# Variants of a minibinder against a zinc-binding alcohol dehydrogenase

The target is a zinc-binding alcohol dehydrogenase.

Target sequence: MGGAGAPEWLIREDASQPVLLALYLRQVLGIRSPDELPHLRGIPPRPNDSRSNERTEEAQALLERQWREYWAMTVEPQAHPSPVPLELVDGFETLVALPAEGSDVLQAAIIPHAAEAIAYSQSAHSRYAKDAAAKPGVSYRAYASAIAEHERQVGRRAHSFELNVQVLPLTQRGVWWIGSLTIAVTDGLRGDVVAFDAAIHPIIAELA

Starting binder sequence: MKVEDIEFDKIFKNLKEALKYAQEKLGAGEPEFLRTENVPDFSFAVYRFSNGGYIVYIRELSDGTAKIAAVER

Backbone model:
Amino acid sequence: MGGAGAPEWLIREDASQPVLLALYLRQVLGIRSPDELPHLRGIPPRPNDSRSNERTEEAQALLERQWREYWAMTVEPQAHPSPVPLELVDGFETLVALPAEGSDVLQAAIIPHAAEAIAYSQSAHSRYAKDAAAKPGVSYRAYASAIAEHERQVGRRAHSFELNVQVLPLTQRGVWWIGSLTIAVTDGLRGDVVAFDAAIHPIIAELA
Amino acid sequence: MKVEDIEFDKIFKNLKEALKYAQEKLGAGEPEFLRTENVPDFSFAVYRFSNGGYIVYIRELSDGTAKIAAVER
């Protein structure tokens, strides 16, 4: 970025349907890795019938590997380009695109969940969108305040950086790096001004 | 009915009026808030319109007025 007026920092805040949908699918498919990622609220318990749902160890491992690749591409697509073309998965509108090769186990596993996954992710996004639209400027002030405090502490202007913030529909407090420029925060953390400020300060200090 | 019909210099009384104008000019459905993009001194509210797939960036000014900053499809 070489032009005058380029922003010194950019922070995007979102509750994106593709991210929420990927986490929904992780949970209904019984994928536990990475272990630090949270379980979403409001997903009905799956029936526990080992004879009807059991996969071989090899099939489960392949499913988890394919989901992790899908997750990385979903969270930060520019950082994780696919070596083969991506194709939209039937039943998921434009929300899921998988590599044309190397995703067969995942594709087969997610198709039965399409309607419920879309409904969940749309509902969660819509709740976030309503809350955010009702409070203009609150998001901006949190980030601007944290950066200004950092600048006072270090005695210089903040370095240029980008950060993506994905808000998850969870009542507990949590923050995780889910990509190289992307964190996830819970609604419970995001909605507590003092706790959120404390949580993002070290993140901003590392980037700025 | 087209992106080139959008007056990017136009100032609207508020966000609602900017969205209504964009909806009419693009011939699009209802707007859905997507995300906020924050930079020094201001932020954008980003909306997706149903029917047509338009993404509209609205800059909200300090006095409550609004401008359409960009439209993508």

All structures and outcomes here are computational predictions rather than measurements.

## Step 1: p.Val39Asp

What does p.Val39Asp do in the binder's first strand?

Computed binding drops sharply against the starting design, which is the reference until a variant outranks it. Val39 rests against the target's Pro7 and Leu10, whereas the aspartate variant cannot be placed reliably on the target. A charged group probably suits these nonpolar neighbors poorly.

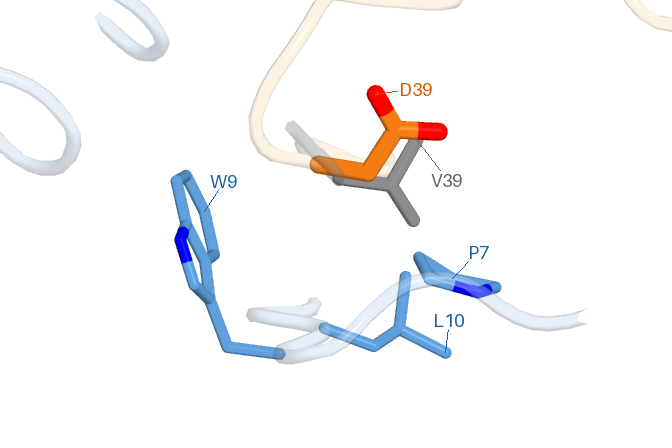
The p.Val39Asp edit, with the old side chain in gray, the new one in orange, and target residues Pro7, Trp9 and Leu10 in blue. The close-ups each come from a single predicted structure, whose polar contacts are dashed; the text follows the consensus of the predictions, so the two can differ.

## Step 2: p.Pro40Phe

How does p.Pro40Phe fare in the loop after that strand?

It ranks far lower and is dropped. Pro40 lies against the target's Trp9, and with phenylalanine the binding geometry becomes uncertain. Proline restricts the backbone as well as offering a compact nonpolar surface, so the loop may depend on it for shape.

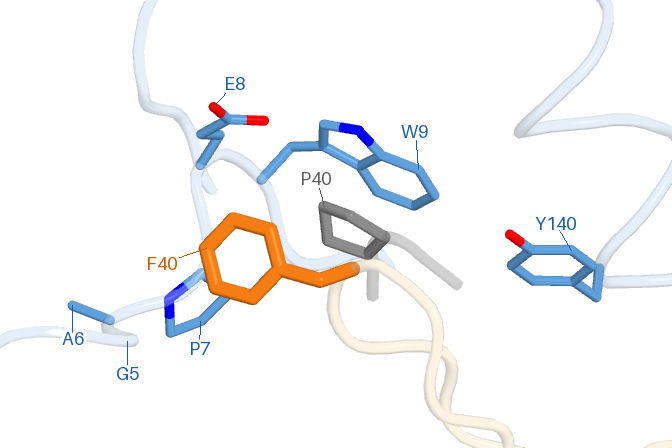
The p.Pro40Phe variant overlaid on the reference pose, near target residues Pro7, Glu8, Trp9 and Tyr140.

## Step 3: p.Arg35Glu

What happens when p.Arg35Glu reverses a charge in the first strand?

Predicted affinity decreases greatly, so arginine stays. Arg35 sits against the target's Asp14, while the variant has no dependable bound arrangement. Repulsion between glutamate and that aspartate is a plausible cause.

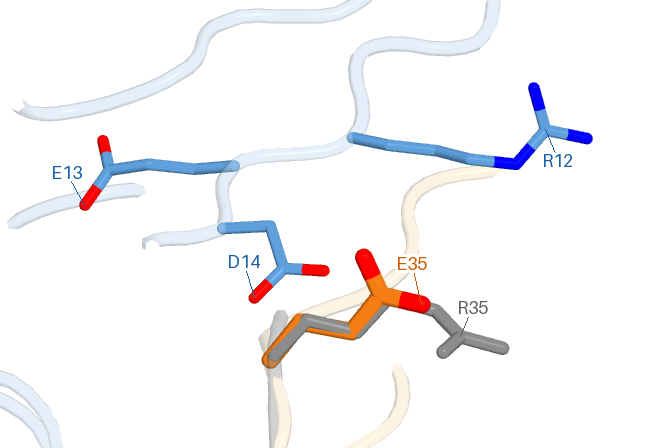
The p.Arg35Glu variant laid onto the reference pose, beside target residues Arg12, Glu13 and Asp14.

## Step 4: p.Leu34Ala

Does shortening a first-strand side chain with p.Leu34Ala matter?

The ranking is essentially unchanged, and the edit is not kept. Leu34 only grazes the target's Asp14, His125 and Tyr128, and alanine still brushes Asp14 and His125. Leucine's extra bulk seems to add little to the interface.

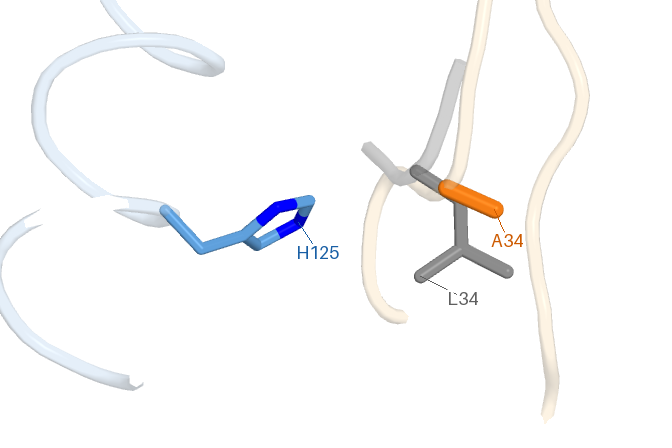
The p.Leu34Ala edit next to the target's His125.

## Step 5: p.Val39Leu and p.Glu60Arg

What comes of pairing p.Val39Leu with p.Glu60Arg in the third strand?

The result is a much poorer predicted binder, and both edits are discarded. In the reference, Val39 meets the target's Pro7 and Leu10, and Glu60 just reaches its Pro136. The variant gives no trustworthy complex, so the larger side chain at 39, the charge reversal at 60 or both could be responsible.

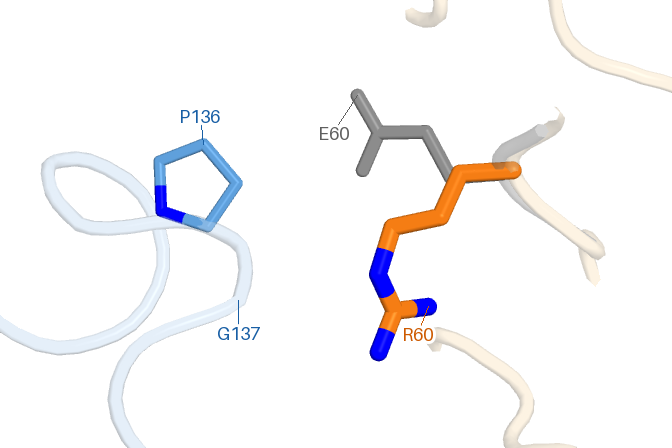
The p.Glu60Arg edit superimposed on the reference pose, with target residues Pro136 and Gly137.

## Step 6: p.Asn38Phe

How does the first strand take an aromatic ring from p.Asn38Phe?

Computed binding goes up, and this variant becomes the reference. Asn38 touches the target's Tyr140 and pairs backbone to backbone with its Ile11, with a further hydrogen bond to the Ile11 backbone. Phenylalanine gives up that further bond but keeps the pairing, and it nestles among target residues Ile11, Glu13, Ser139, Tyr140 and Tyr143.

The ring probably helps by filling a largely nonpolar space between the target's strand and helix. Elsewhere, binder Phe33 gains contact with target Tyr128, and binder Glu37 with target Leu10.

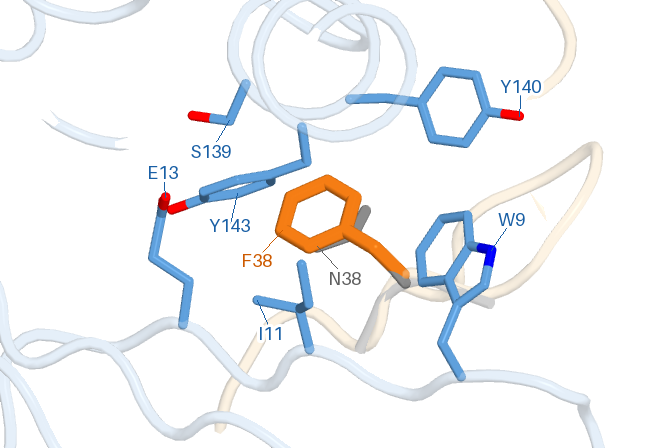
The p.Asn38Phe edit among target residues Trp9, Ile11, Glu13, Ser139, Tyr140 and Tyr143.

## Step 7: p.Pro40Asp and p.Glu72Arg

Where does the design rank with p.Pro40Asp in the loop and p.Glu72Arg in the fourth strand?

It falls far below the reference, and neither edit is retained. Beforehand, Pro40 contacts the target's Trp9 and Glu72 hydrogen-bonds to the backbone of its Gly2. Afterward, the binder's placement is too uncertain to show which change does the damage.

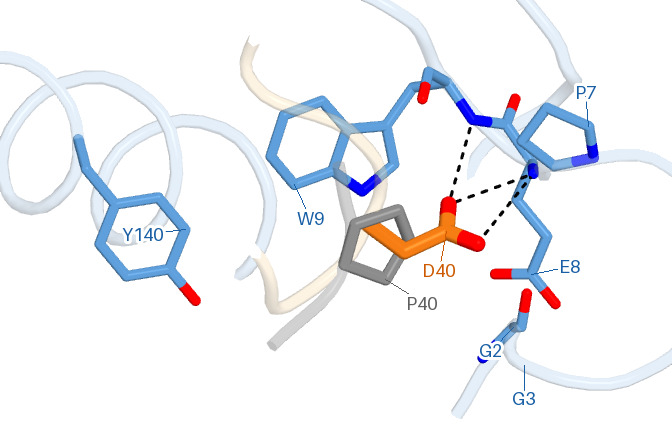
The p.Pro40Asp edit with target residues including Pro7, Glu8, Trp9 and Tyr140.

## Step 8: p.Phe38Ile and p.Val39Tyr

What if neighboring positions change together, through p.Phe38Ile and p.Val39Tyr?

Predicted affinity stays about level, and the reference stands. Ile38 keeps the backbone pairing and still meets the target's Ile11, Ser139, Tyr140 and Tyr143, trading Glu13 for Trp9. Tyr39 covers the target's Pro7 and Leu10 as valine does. A hydrogen bond to target Tyr140 shifts from the backbone of binder Asp41 to that of Pro40. Largely preserved packing may explain the tie, though one edit could also be offsetting the other.

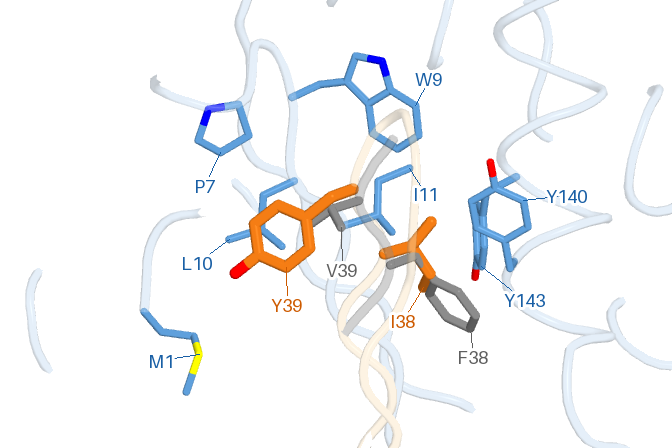
The p.Phe38Ile and p.Val39Tyr edits near target residues Pro7, Trp9, Leu10, Ile11, Tyr140 and Tyr143.

## Step 9: p.Ser43Val

What is the effect of p.Ser43Val in the second strand?

The edit is expected to help, and it joins Phe38 in the reference. Ser43 has no consistent target contact in the Phe38 design, whereas valine leans on the target's Tyr140. Valine favors strands and offers the aromatic ring a nonpolar surface, either of which may outweigh the lost contact between binder Phe44 and target Met1.

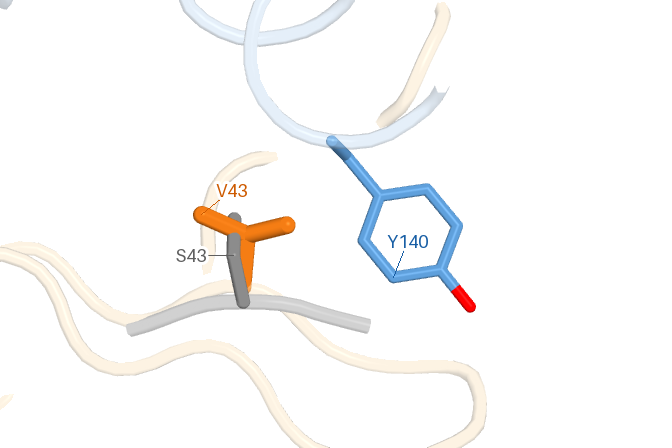
The p.Ser43Val edit beside the target's Tyr140.

## Step 10: p.Pro40Trp

How does the loop respond to p.Pro40Trp?

Computed binding goes down steeply, and proline remains. The contact between Pro40 and the target's Trp9 gives way to a complex that cannot be modelled with confidence. As with phenylalanine, a large ring appears unable to stand in for proline's compact, constrained shape.

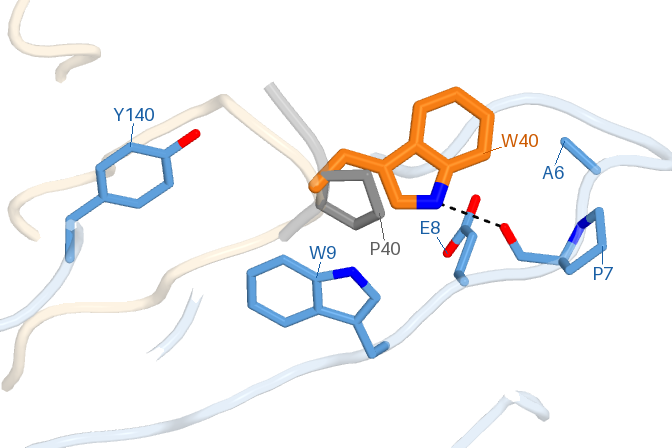
The p.Pro40Trp edit with target residues Ala6, Pro7, Glu8, Trp9 and Tyr140.

## Step 11: p.Phe38Gln and p.Asp41Tyr

What follows from combining p.Phe38Gln with the loop edit p.Asp41Tyr?

The pair ranks much lower and is set aside. Gln38 keeps the backbone pairing, touches the target's Trp9 and Tyr140, and hydrogen-bonds to the Tyr140 backbone, but it loses the packing against Ile11, Glu13, Ser139 and Tyr143. Tyr41 finds no stable partner, whereas the Asp41 backbone bonds to target Tyr140.

Binder Leu15 and Arg35 also part from target Ala133 and Arg12, respectively. Both edited sites lose contacts, so neither can take the blame alone.

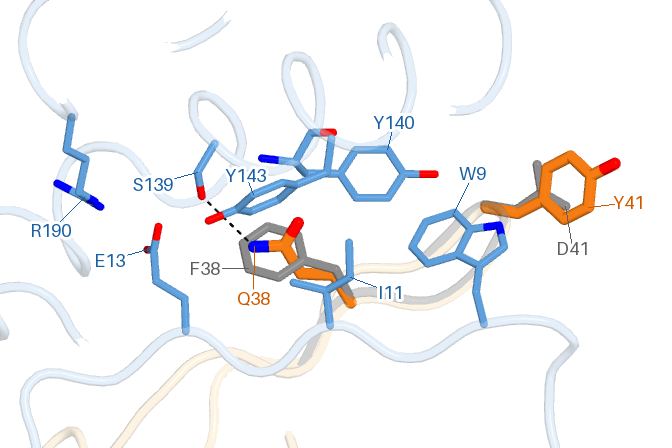
The p.Phe38Gln and p.Asp41Tyr edits amid target residues including Trp9, Ile11, Ser139, Tyr140 and Tyr143.

## Step 12: p.Phe38Leu

How does p.Phe38Leu, which keeps the position nonpolar, compare?

It makes a far poorer predicted binder, so Phe38 is kept. Leucine preserves the backbone pairing and contacts with the target's Ile11, Tyr140 and Tyr143, but misses Glu13 and Ser139. Shape therefore seems to matter alongside hydrophobicity. Isoleucine, which is the same size, does reach Ser139 in step 8, although a second edit clouds that comparison.

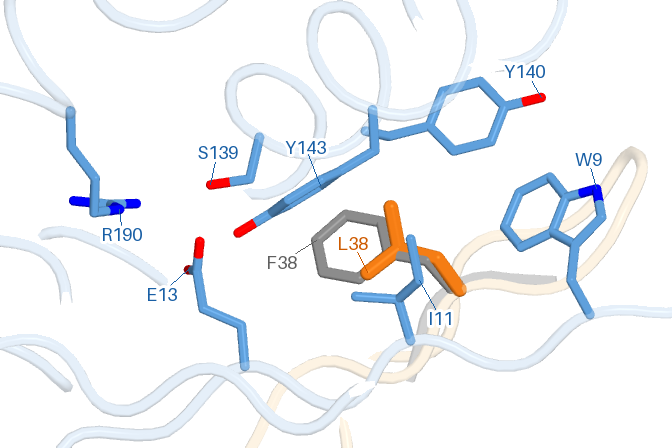
The p.Phe38Leu edit with target residues including Ile11, Glu13, Ser139, Tyr140 and Tyr143.

## Step 13: p.Pro40Asp

What does p.Pro40Asp do on its own?

Predicted affinity decreases, and the edit is left behind. Aspartate exchanges proline's packing against target Trp9 for contacts with Pro7 and Glu8, and hydrogen-bonds to the backbones of Glu8 and Trp9. It also brings its negative charge close to that of Glu8, which, together with the loss of proline, may cost more than the bonds return.

Other contacts shift as well. Binder Leu15 moves from target Ala133 to Pro136, for example, and binder Arg35 and Glu37 stop packing against target Arg12 and Leu10, respectively.

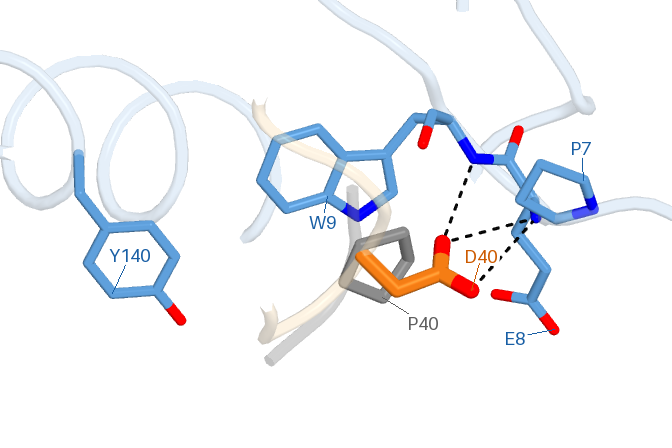
The p.Pro40Asp edit beside target residues Pro7, Glu8, Trp9 and Tyr140.

## Step 14: p.Phe33Met

What happens when p.Phe33Met replaces a first-strand ring with a flexible chain?

The change is expected to hurt and is not adopted. Phe33 lies against Tyr128 and Ala129 on a target helix, and its backbone hydrogen-bonds to His125. Methionine instead meets Ala129, Ala132 and Ala133, further along that helix. Binder Thr36 gains a hydrogen bond to target Tyr128, while binder Arg35 loses contact with target Arg12. The ring may anchor this end of the strand more effectively.

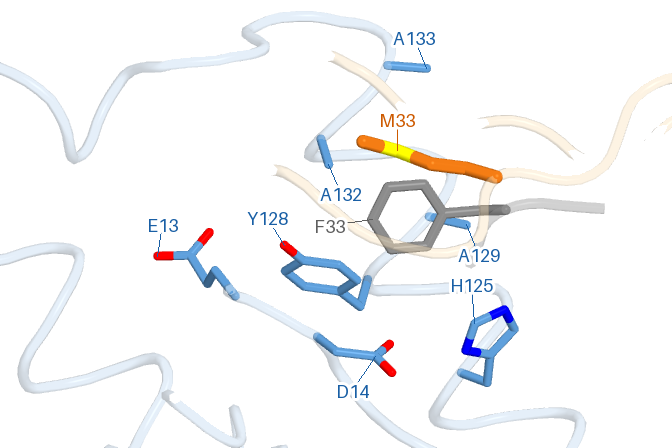
The p.Phe33Met edit near target residues His125, Tyr128, Ala129, Ala132 and Ala133.

## Step 15: p.Thr36Asn

Does p.Thr36Asn, midway along the first strand, alter the ranking?

It makes no clear difference, so threonine stays. Both residues pair with the backbone of the target's Glu13, and asparagine adds a hydrogen bond to the backbone of its Ala132. Meanwhile, binder Phe33 swaps target Tyr128 for Ala133, and binder Leu15 and Arg35 lose target Ala133 and Arg12, respectively. The gains and losses may cancel.

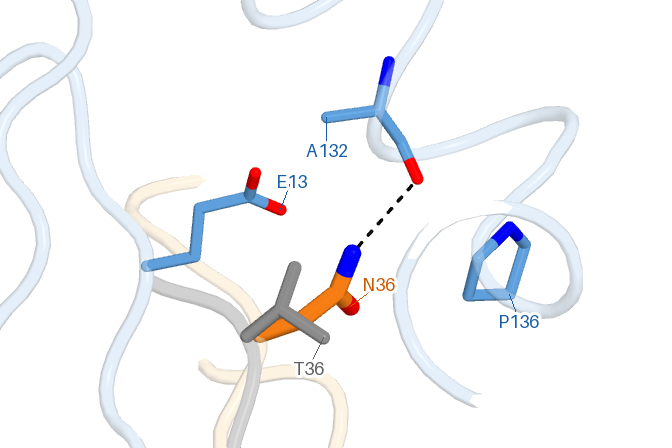
The p.Thr36Asn edit with target residues Glu13, Ala132 and Pro136.

## Step 16: p.Pro40Glu

How does a longer acidic side chain fare in the loop, with p.Pro40Glu?

There is a large decrease in predicted affinity, and the reference is unchanged. Glutamate still touches the target's Trp9, adds contact with Glu8 and hydrogen-bonds to both backbones. However, binder Val39 loses target Leu10, and the binder's Asp41 backbone no longer bonds to target Tyr140. This fits the idea that proline holds the loop in a favorable shape.

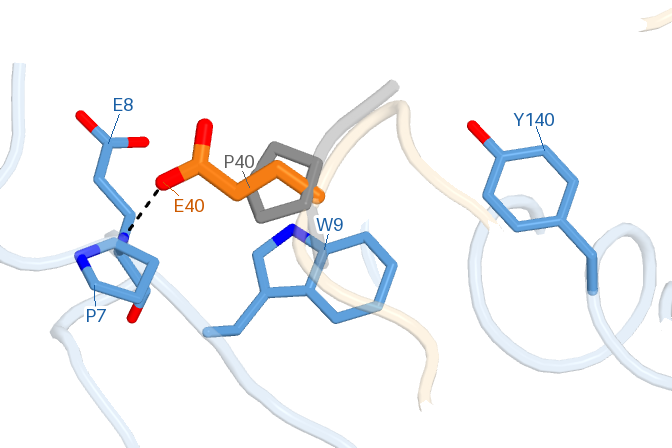
The p.Pro40Glu edit alongside target residues Pro7, Glu8, Trp9 and Tyr140.

## Step 17: p.Phe42Met and p.Glu60Leu

What do p.Phe42Met in the second strand and p.Glu60Leu in the third do together?

They give a better predicted binder, and both enter the reference. Position 42 only skims the target's Tyr140 with either residue, and position 60 rests on the target's Pro136 both before and after. The contacts thus leave the gain unexplained. Leucine may suit the nonpolar proline ring better than glutamate does, but neither edit is tested alone.

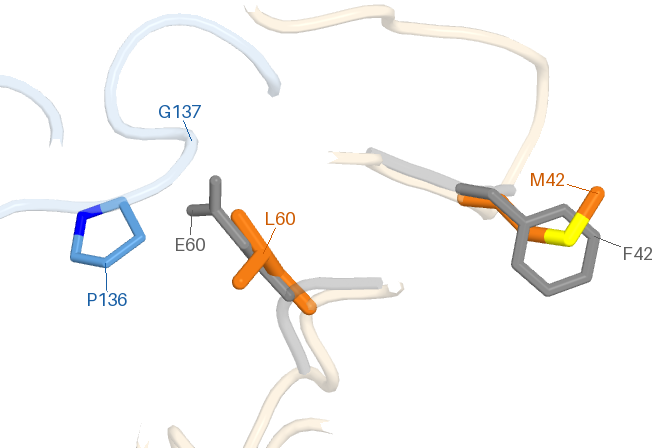
The p.Glu60Leu and p.Phe42Met edits, with target residues Pro136 and Gly137.

## Step 18: p.Thr36Val and p.Phe38Leu

What results when p.Thr36Val accompanies p.Phe38Leu?

Computed binding goes down, and neither edit is carried forward. Val36 maintains threonine's backbone bond with the target's Glu13. Leu38 retains target Ile11, Tyr140 and Tyr143 but lacks phenylalanine's packing against Glu13, Gly137 and Ser139. Given step 12, leucine is the likelier cause.

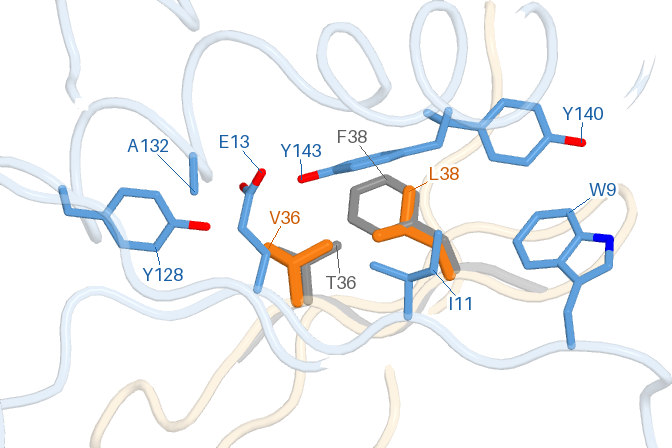
The p.Phe38Leu and p.Thr36Val edits among target residues including Ile11, Glu13, Tyr128, Tyr140 and Tyr143.

## The resulting design

Which variant ranks highest overall?

It is the one carrying p.Asn38Phe, p.Phe42Met, p.Ser43Val and p.Glu60Leu. It ranks far above the starting design, and its interface is predicted with confidence.

Final binder sequence: MKVEDIEFDKIFKNLKEALKYAQEKLGAGEPEFLRTEFVPDMVFAVYRFSNGGYIVYIRLLSDGTAKIAAVER

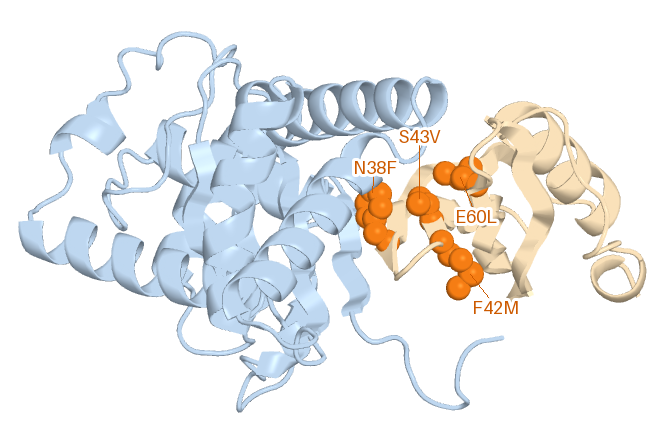
The whole final complex, with the target in pale blue, the binder in pale orange and side chains that differ from the start as orange spheres.

## What does this target want from a binder?

The predictions favor a binder strand whose backbone pairs with the target's Glu13 and Ile11 through positions 36 and 38. They favor phenylalanine at 38, reaching across to target Ser139, Tyr140 and Tyr143, and phenylalanine at 33, against the target helix around Tyr128. Position 39 suits valine beside target Pro7 and Leu10, although Ile38 with Tyr39 ranks about as well as Phe38 with Val39.

In the loop, the models prefer proline at 40 against target Trp9, with the backbone of binder Asp41 bonding to target Tyr140. They also favor arginine at 35 near target Asp14 and a small nonpolar residue, valine, at 43 against target Tyr140. Met42 and Leu60 are supported only as a pair.

The changes to avoid, by these predictions, are acidic residues at 35 or 39, aromatic or acidic replacements for Pro40, leucine at 38 and methionine at 33. New hydrogen bonds at 36 and 40 bring no computed gain, which suggests that well-fitted nonpolar packing counts for more here than added polar contacts.